Student: The target is ADAM10 (disintegrin and metalloproteinase domain-containing protein 10).

Target sequence: MYLSSTSFSSQFNICQYGNPLNKYIRHYEGLSYNVDSLHQKHQRAKRAVSHEDQFLLLDFHAHGRQFNLRMKRDTSLFSDEFKVETSNKVLDYDTSHIYTGHIYGEEGSFSHGSVIDGRFEGFIQTRGGTFYIEPAERYIKDRILPFHSVIYHEDDIRNRSASYDFASQ

Starting minibinder: MRLRLEVPLPDDEEVRVTPTLNESDAKDRPGVGVTLNVDGYVIHFYYDLDTGTARALVRDLEEGKPSLKEVDVEID

The predicted pose of the binder on its target:
Amino acid sequence: MYLSSTSFSSQFNICQYGNPLNKYIRHYEGLSYNVDSLHQKHQRAKRAVSHEDQFLLLDFHAHGRQFNLRMKRDTSLFSDEFKVETSNKVLDYDTSHIYTGHIYGEEGSFSHGSVIDGRFEGFIQTRGGTFYIEPAERYIKDRILPFHSVIYHEDDIRNRSASYDFASQ
Amino acid sequence: MRLRLEVPLPDDEEVRVTPTLNESDAKDRPGVGVTLNVDGYVIHFYYDLDTGTARALVRDLEEGKPSLKEVDVEID
Repeated sequence: MYLSSTSFSSQFNICQYGNPLNKYIRHYEGLSYNVDSLHQKHQRAKRAVSHEDQFLLLDFHAHGRQFNLRMKRDTSLFSDEFKVETSNKVLDYDTSHIYTGHIYGEEGSFSHGSVIDGRFEGFIQTRGGTFYIEPAERYIKDRILPFHSVIYHEDDIRNRSASYDFASQ
Repeated sequence: MRLRLEVPLPDDEEVRVTPTLNESDAKDRPGVGVTLNVDGYVIHFYYDLDTGTARALVRDLEEGKPSLKEVDVEID
């Protein structure tokens, strides 16, 4: 009597396999949450004479967990004296889209980023490490995608320091 | 307090940001984040209020090469 196990769920395995984003990021997931909904939430937050009580809610599932983000505009941290400088110029940095917050139900979590055109770009610190969220078109430019953003974990970065050669593991 | 967070870029350039943090904000958060797109890089700064240290992920937009770096921190 033999137990035979097969990989007959290869359709799901293909959908669940790590997909390299490029040669430096070995695994990512796509995000397809409703951009119009998040855009309207952001526009509402801008119109409110906002105090700290207005949360922007963003919920999605990725990397085997739920992300229930609760964020506010970060207006007190970015005063008129806030500057972004390079070696040769001071940049005009628009802070009207900056949000900071946390994951509901996860103590010590931290999120920071921008909401532009209904898409969150930034990072989320969790007990399991840091996740980065970016527009998908920064990585994939030559085809139509079923997602608008990518999310990847810091551990999926193959070369995490300038002096580290990932090929020499 | 006013933070000065600075990270070098590969082309002998540097990026500096100067967020301001008052005592009320400090007690309600574990750190200070800044995410920006500048000079062909995306930079995610994080200053940890518990340790007083900062890190940045610097990603080249053309190749998409990430580099996780420690950040020079000054407090005014």

All structures and binding effects here are computed estimates, untested by experiment.

After E63→M in the binder, how well does it bind?

Tutor: Probably about as well as before. This loop glutamate hydrogen-bonds to the target's Y24, whereas methionine only grazes N22 and Y24. Binder D39 gains a salt bridge to target K89, which may compensate. The baseline keeps E63.

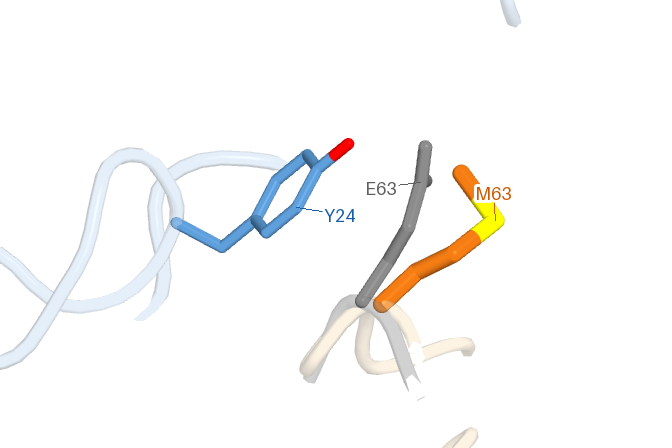
E63→M near target Y24, with the old side chain gray, the new one orange and target residues blue. Each close-up shows one of several predicted models, with close polar atoms joined by dashes; a bond that most other predictions lack is treated as absent in the text.

Student: If we introduce G33→Y, should we expect an improvement?

Tutor: No, expect a steep decline. In the binder's third strand, tyrosine keeps glycine's backbone hydrogen bond to target H112 and adds packing against H112, G122 and F123. But the second strand loses contacts with target V84 and S87, suggesting that the bulky ring displaces the binder.

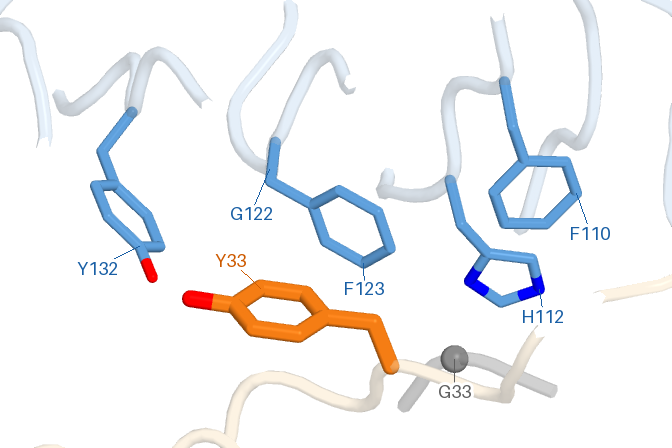
G33→Y with target F110, H112, G122, F123 and Y132.

Student: Does the V34→F variant bind more or less avidly than the baseline?

Tutor: About equally, by prediction. Both side chains rest against target F78 from the third strand, and phenylalanine loses the backbone hydrogen bond to H112. The extra bulk appears to buy nothing, so valine stays.

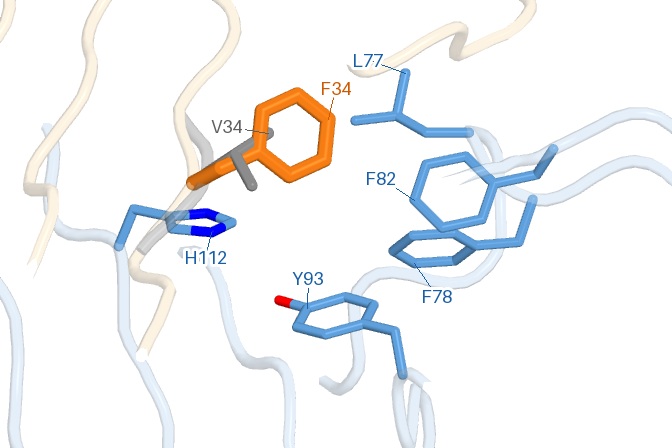
V34→F with target L77, F78, F82, Y93 and H112.

Student: Does K65→F improve recognition of the target?

Tutor: No, predicted recognition worsens. Lysine in the sixth strand lies against target Y24. Phenylalanine does too and also reaches R160, but neighboring binder G64 loses its backbone hydrogen bond to target N22. A rigid ring may fit less easily than a flexible chain.

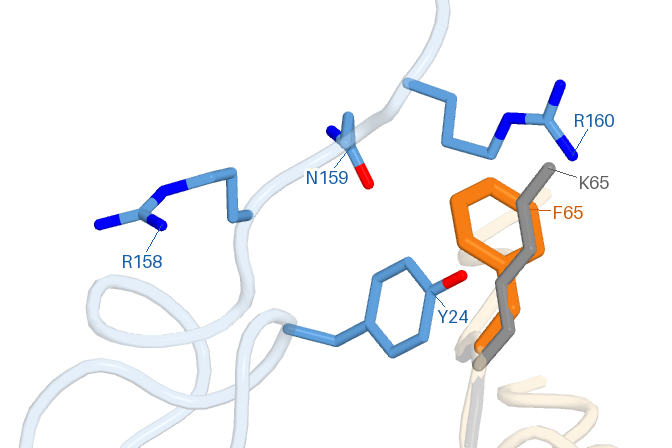
K65→F with target Y24, R158, N159 and R160.

Student: What is your call on E14→A: keep, cut or indifferent?

Tutor: Keep; predicted binding improves. This second-strand residue pairs backbone to backbone with target S87. Alanine preserves that pairing while dropping another hydrogen bond to S87. The contacts don't explain the gain, though removing a negative charge near target E85 might help. A14 enters the baseline.

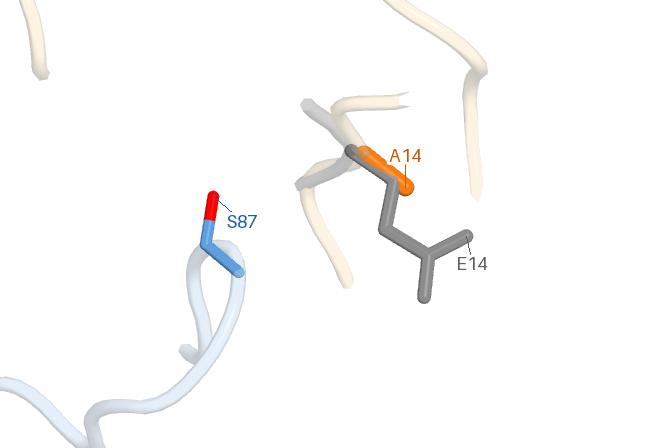
E14→A beside target S87.

Student: How would L57→I change the interaction?

Tutor: It would likely weaken it greatly. From the fifth strand, leucine nestles against target Y132 and I157, while isoleucine reaches only Y132. Binder V34 also loses touch with target F78. The isomers are similarly hydrophobic, so the position of the branch probably matters.

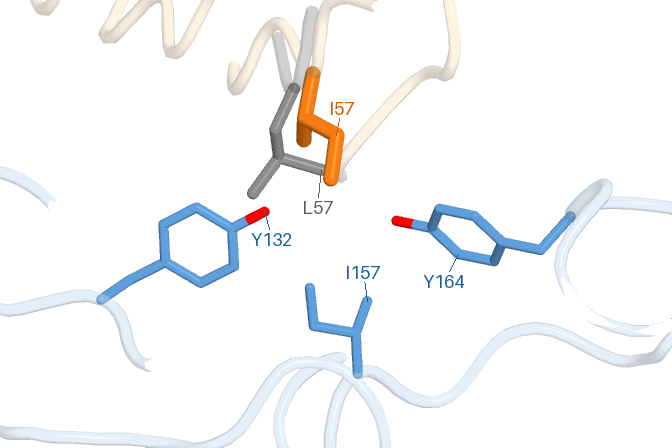
L57→I with target Y132, I157 and Y164.

Student: With L21→E, how well does the binder hold?

Tutor: Probably far less well. This loop leucine makes a hydrophobic contact with target L77, whereas glutamate merely brushes S76 and L77. A carboxylate is a poor partner for a nonpolar side chain, which plausibly explains the drop.

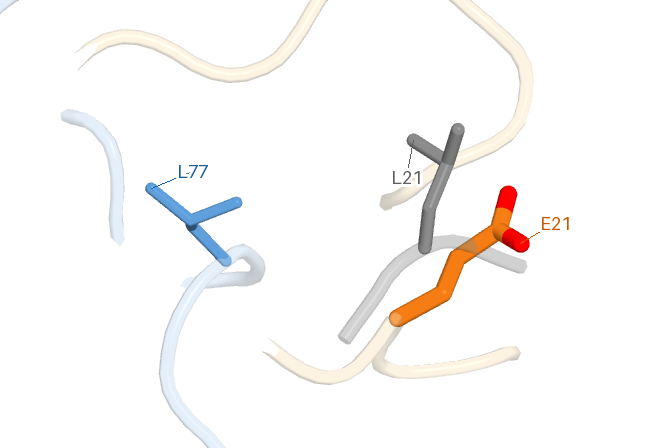
L21→E beside target L77.

Student: Should we expect A14→T to help?

Tutor: No, expect a decline. Threonine retains the backbone pairing with target S87 and adds a hydrogen bond to that residue, much as glutamate had. That bond does not seem to pay off, and the contacts leave the loss unexplained.

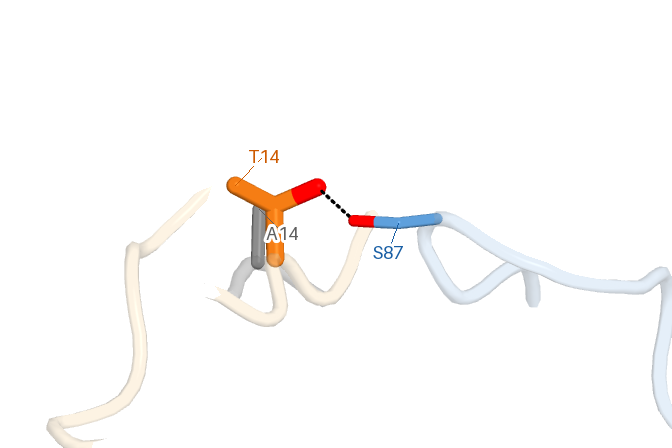
A14→T beside target S87.

Student: Is the R29→I variant more or less avid than the baseline?

Tutor: Much less avid, in the model. This loop arginine forms a salt bridge with target D74 while lying against L77. Isoleucine preserves only the nonpolar contact, so the charge pair is probably what is missed.

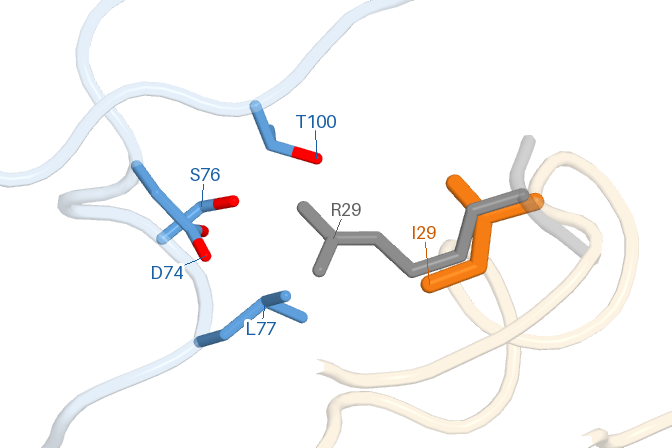
R29→I with target D74, S76, L77 and T100.

Student: Does K65→Y give better recognition?

Tutor: No, it is predicted to worsen sharply. Tyrosine sits against target Y24 as lysine does, but farther away binder R16 loses its salt bridge and packing with target E85. As with phenylalanine, a ring here may disturb how the binder seats.

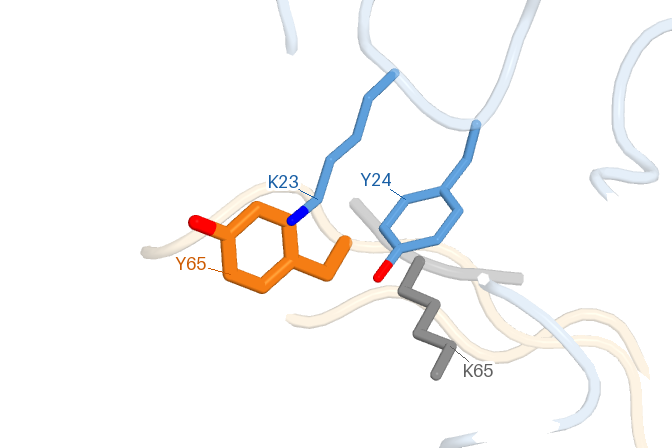
K65→Y with target K23 and Y24.

Student: Keep, cut or indifferent on A14→M?

Tutor: Cut; modeled binding worsens. Methionine leans on target T86 and S87 and still hydrogen-bonds to S87, but the backbone pairing goes. Alanine has now outdone glutamate, threonine and methionine, suggesting that this strand position prefers a small side chain.

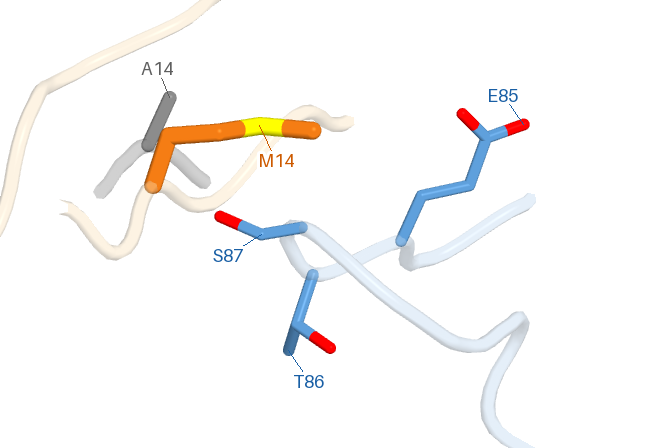
A14→M with target E85, T86 and S87.

Student: What would T18→I do to the interaction?

Tutor: It would probably weaken it. Just past the second strand, threonine pairs with the backbone of target K83 and offers it a further hydrogen bond. Isoleucine keeps the pairing but, lacking a hydroxyl, trades that extra bond for packing. Binder T20 also loses its backbone pairing with target L77, so the hydroxyl may help align this stretch.

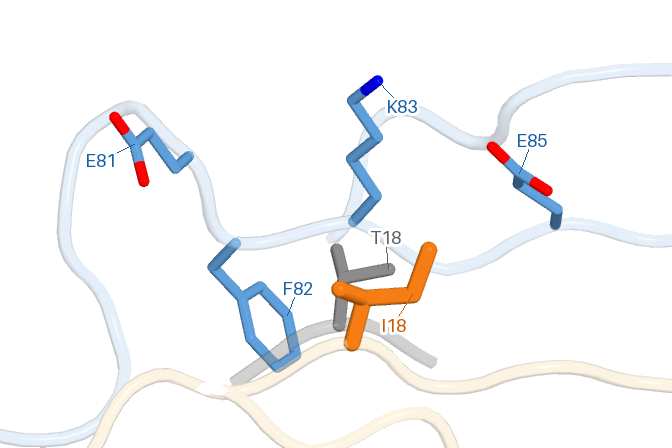
T18→I with target E81, F82, K83 and E85.

Student: How well does the binder do after A14→P?

Tutor: Probably much worse than before. Proline has no backbone NH and suits strands poorly, which likely explains why pairing with target S87 fades to a glancing contact. Nearby, binder E13 loses its hydrogen bond to S87, and binder R16 its salt bridge to E85.

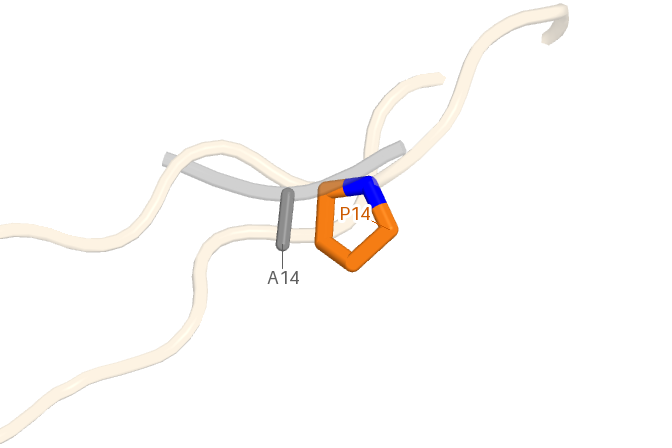
A14→P, with no target residue close enough to be drawn.

Student: If we introduce L68→F, should the binder improve?

Tutor: Yes, improvement is expected. In the baseline, this sixth-strand leucine has no consistent contact with the target. Phenylalanine reaches target I157, so its larger ring probably extends the hydrophobic patch that binder L57 already touches. F68 joins A14 in the baseline.

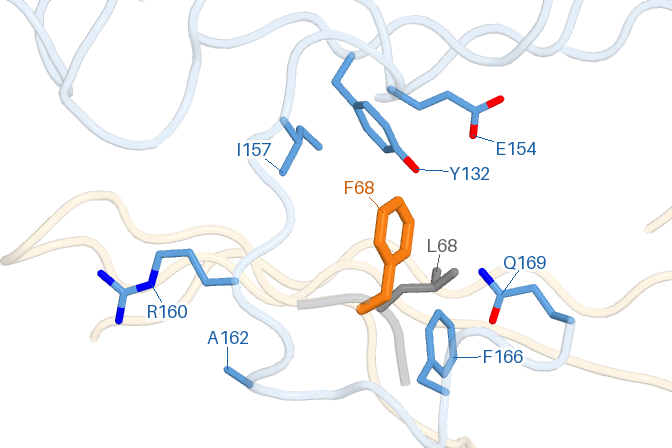
L68→F with target residues including Y132, I157, R160 and F166.

Student: Does V34→A bind more or less avidly?

Tutor: More avidly, the prediction says. Alanine still touches target F78, and binder P19, D25 and T35 gain packing against target F78, L77 and E121, respectively. Backbone hydrogen bonds are lost, including those from position 34 to H112 and from A14 to S87. Phenylalanine was tolerated here, so the site isn't simply cramped, but alanine may let its neighbors settle closer. A34 is carried forward.

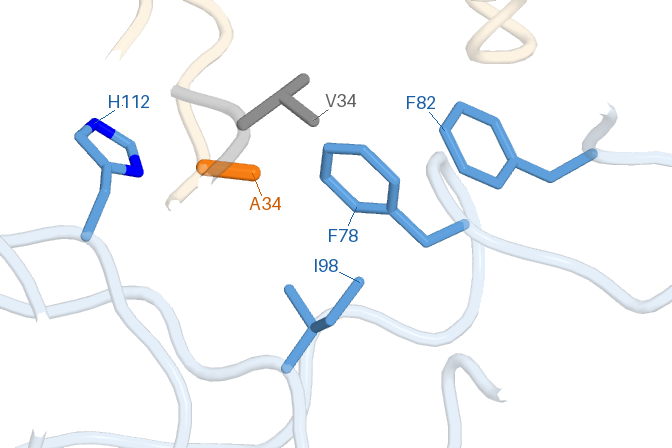
V34→A with target F78, F82, I98 and H112.

Student: Does G31→N improve recognition?

Tutor: No, predicted recognition is essentially unchanged. This third-strand glycine hardly meets target H112, while asparagine hydrogen-bonds to it and rests on F110. However, binder P19 and F45 lose contact with target F78, and D25 its packing with L77. Gains and losses may cancel, and glycine stays.

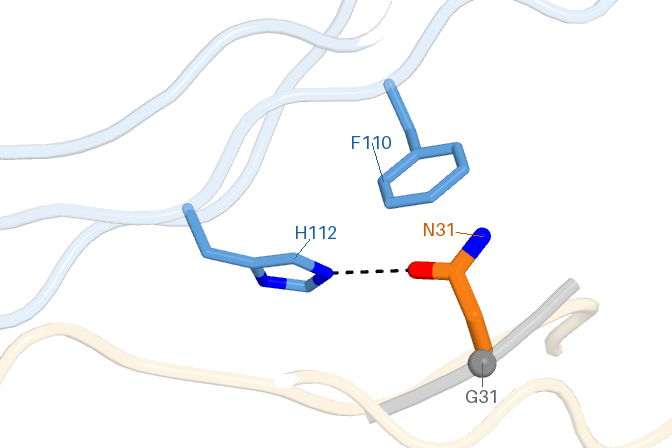
G31→N with target F110 and H112.

Student: And your call on K65→N?

Tutor: Indifferent; predicted binding is flat. Asparagine lies against target Y24 just as lysine does. The positive charge therefore seems dispensable, and the earlier declines more likely reflect the aromatic rings. The baseline keeps K65.

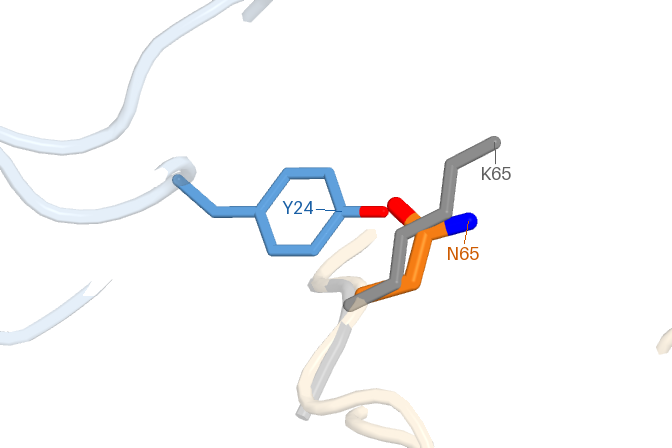
K65→N beside target Y24.

Student: Which design comes out best, and what does this target want?

Tutor: The best carries E14→A, V34→A and L68→F, and is predicted to bind far better than the start.

Its sequence: MRLRLEVPLPDDEAVRVTPTLNESDAKDRPGVGATLNVDGYVIHFYYDLDTGTARALVRDLEEGKPSFKEVDVEID

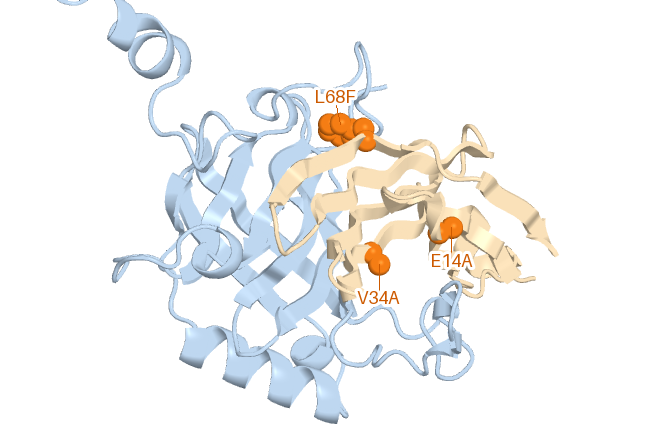
The final complex, with the target pale blue, the binder pale orange and the changed side chains as orange spheres.

The predictions favor backbone pairing from binder R16, T18 and T20 to target E85, K83 and L77. Along that edge, they prefer threonine's hydroxyl at 18 and a small alanine at 14, where proline does particular harm.

Around target L77 and F78, they favor hydrophobic L21, a small A34 and an arginine at 29 to pair with target D74. Glycine at 33, against target H112, fares much better than tyrosine.

At the other patch, they favor leucine at 57 against target Y132 and I157, with phenylalanine at 68, which in the final model touches I157, R160 and Y164. Binder H44, Y46 and R59 also contact the target, but no step tests them.

Positions 31 and 63 tolerate the substitutions tried, and 65 accepts lysine or asparagine. The predictions argue against rings at 33 or 65, a negative charge at 21, and isoleucine at 18, 29 or 57, and they show that an added local contact can come with losses elsewhere on the interface.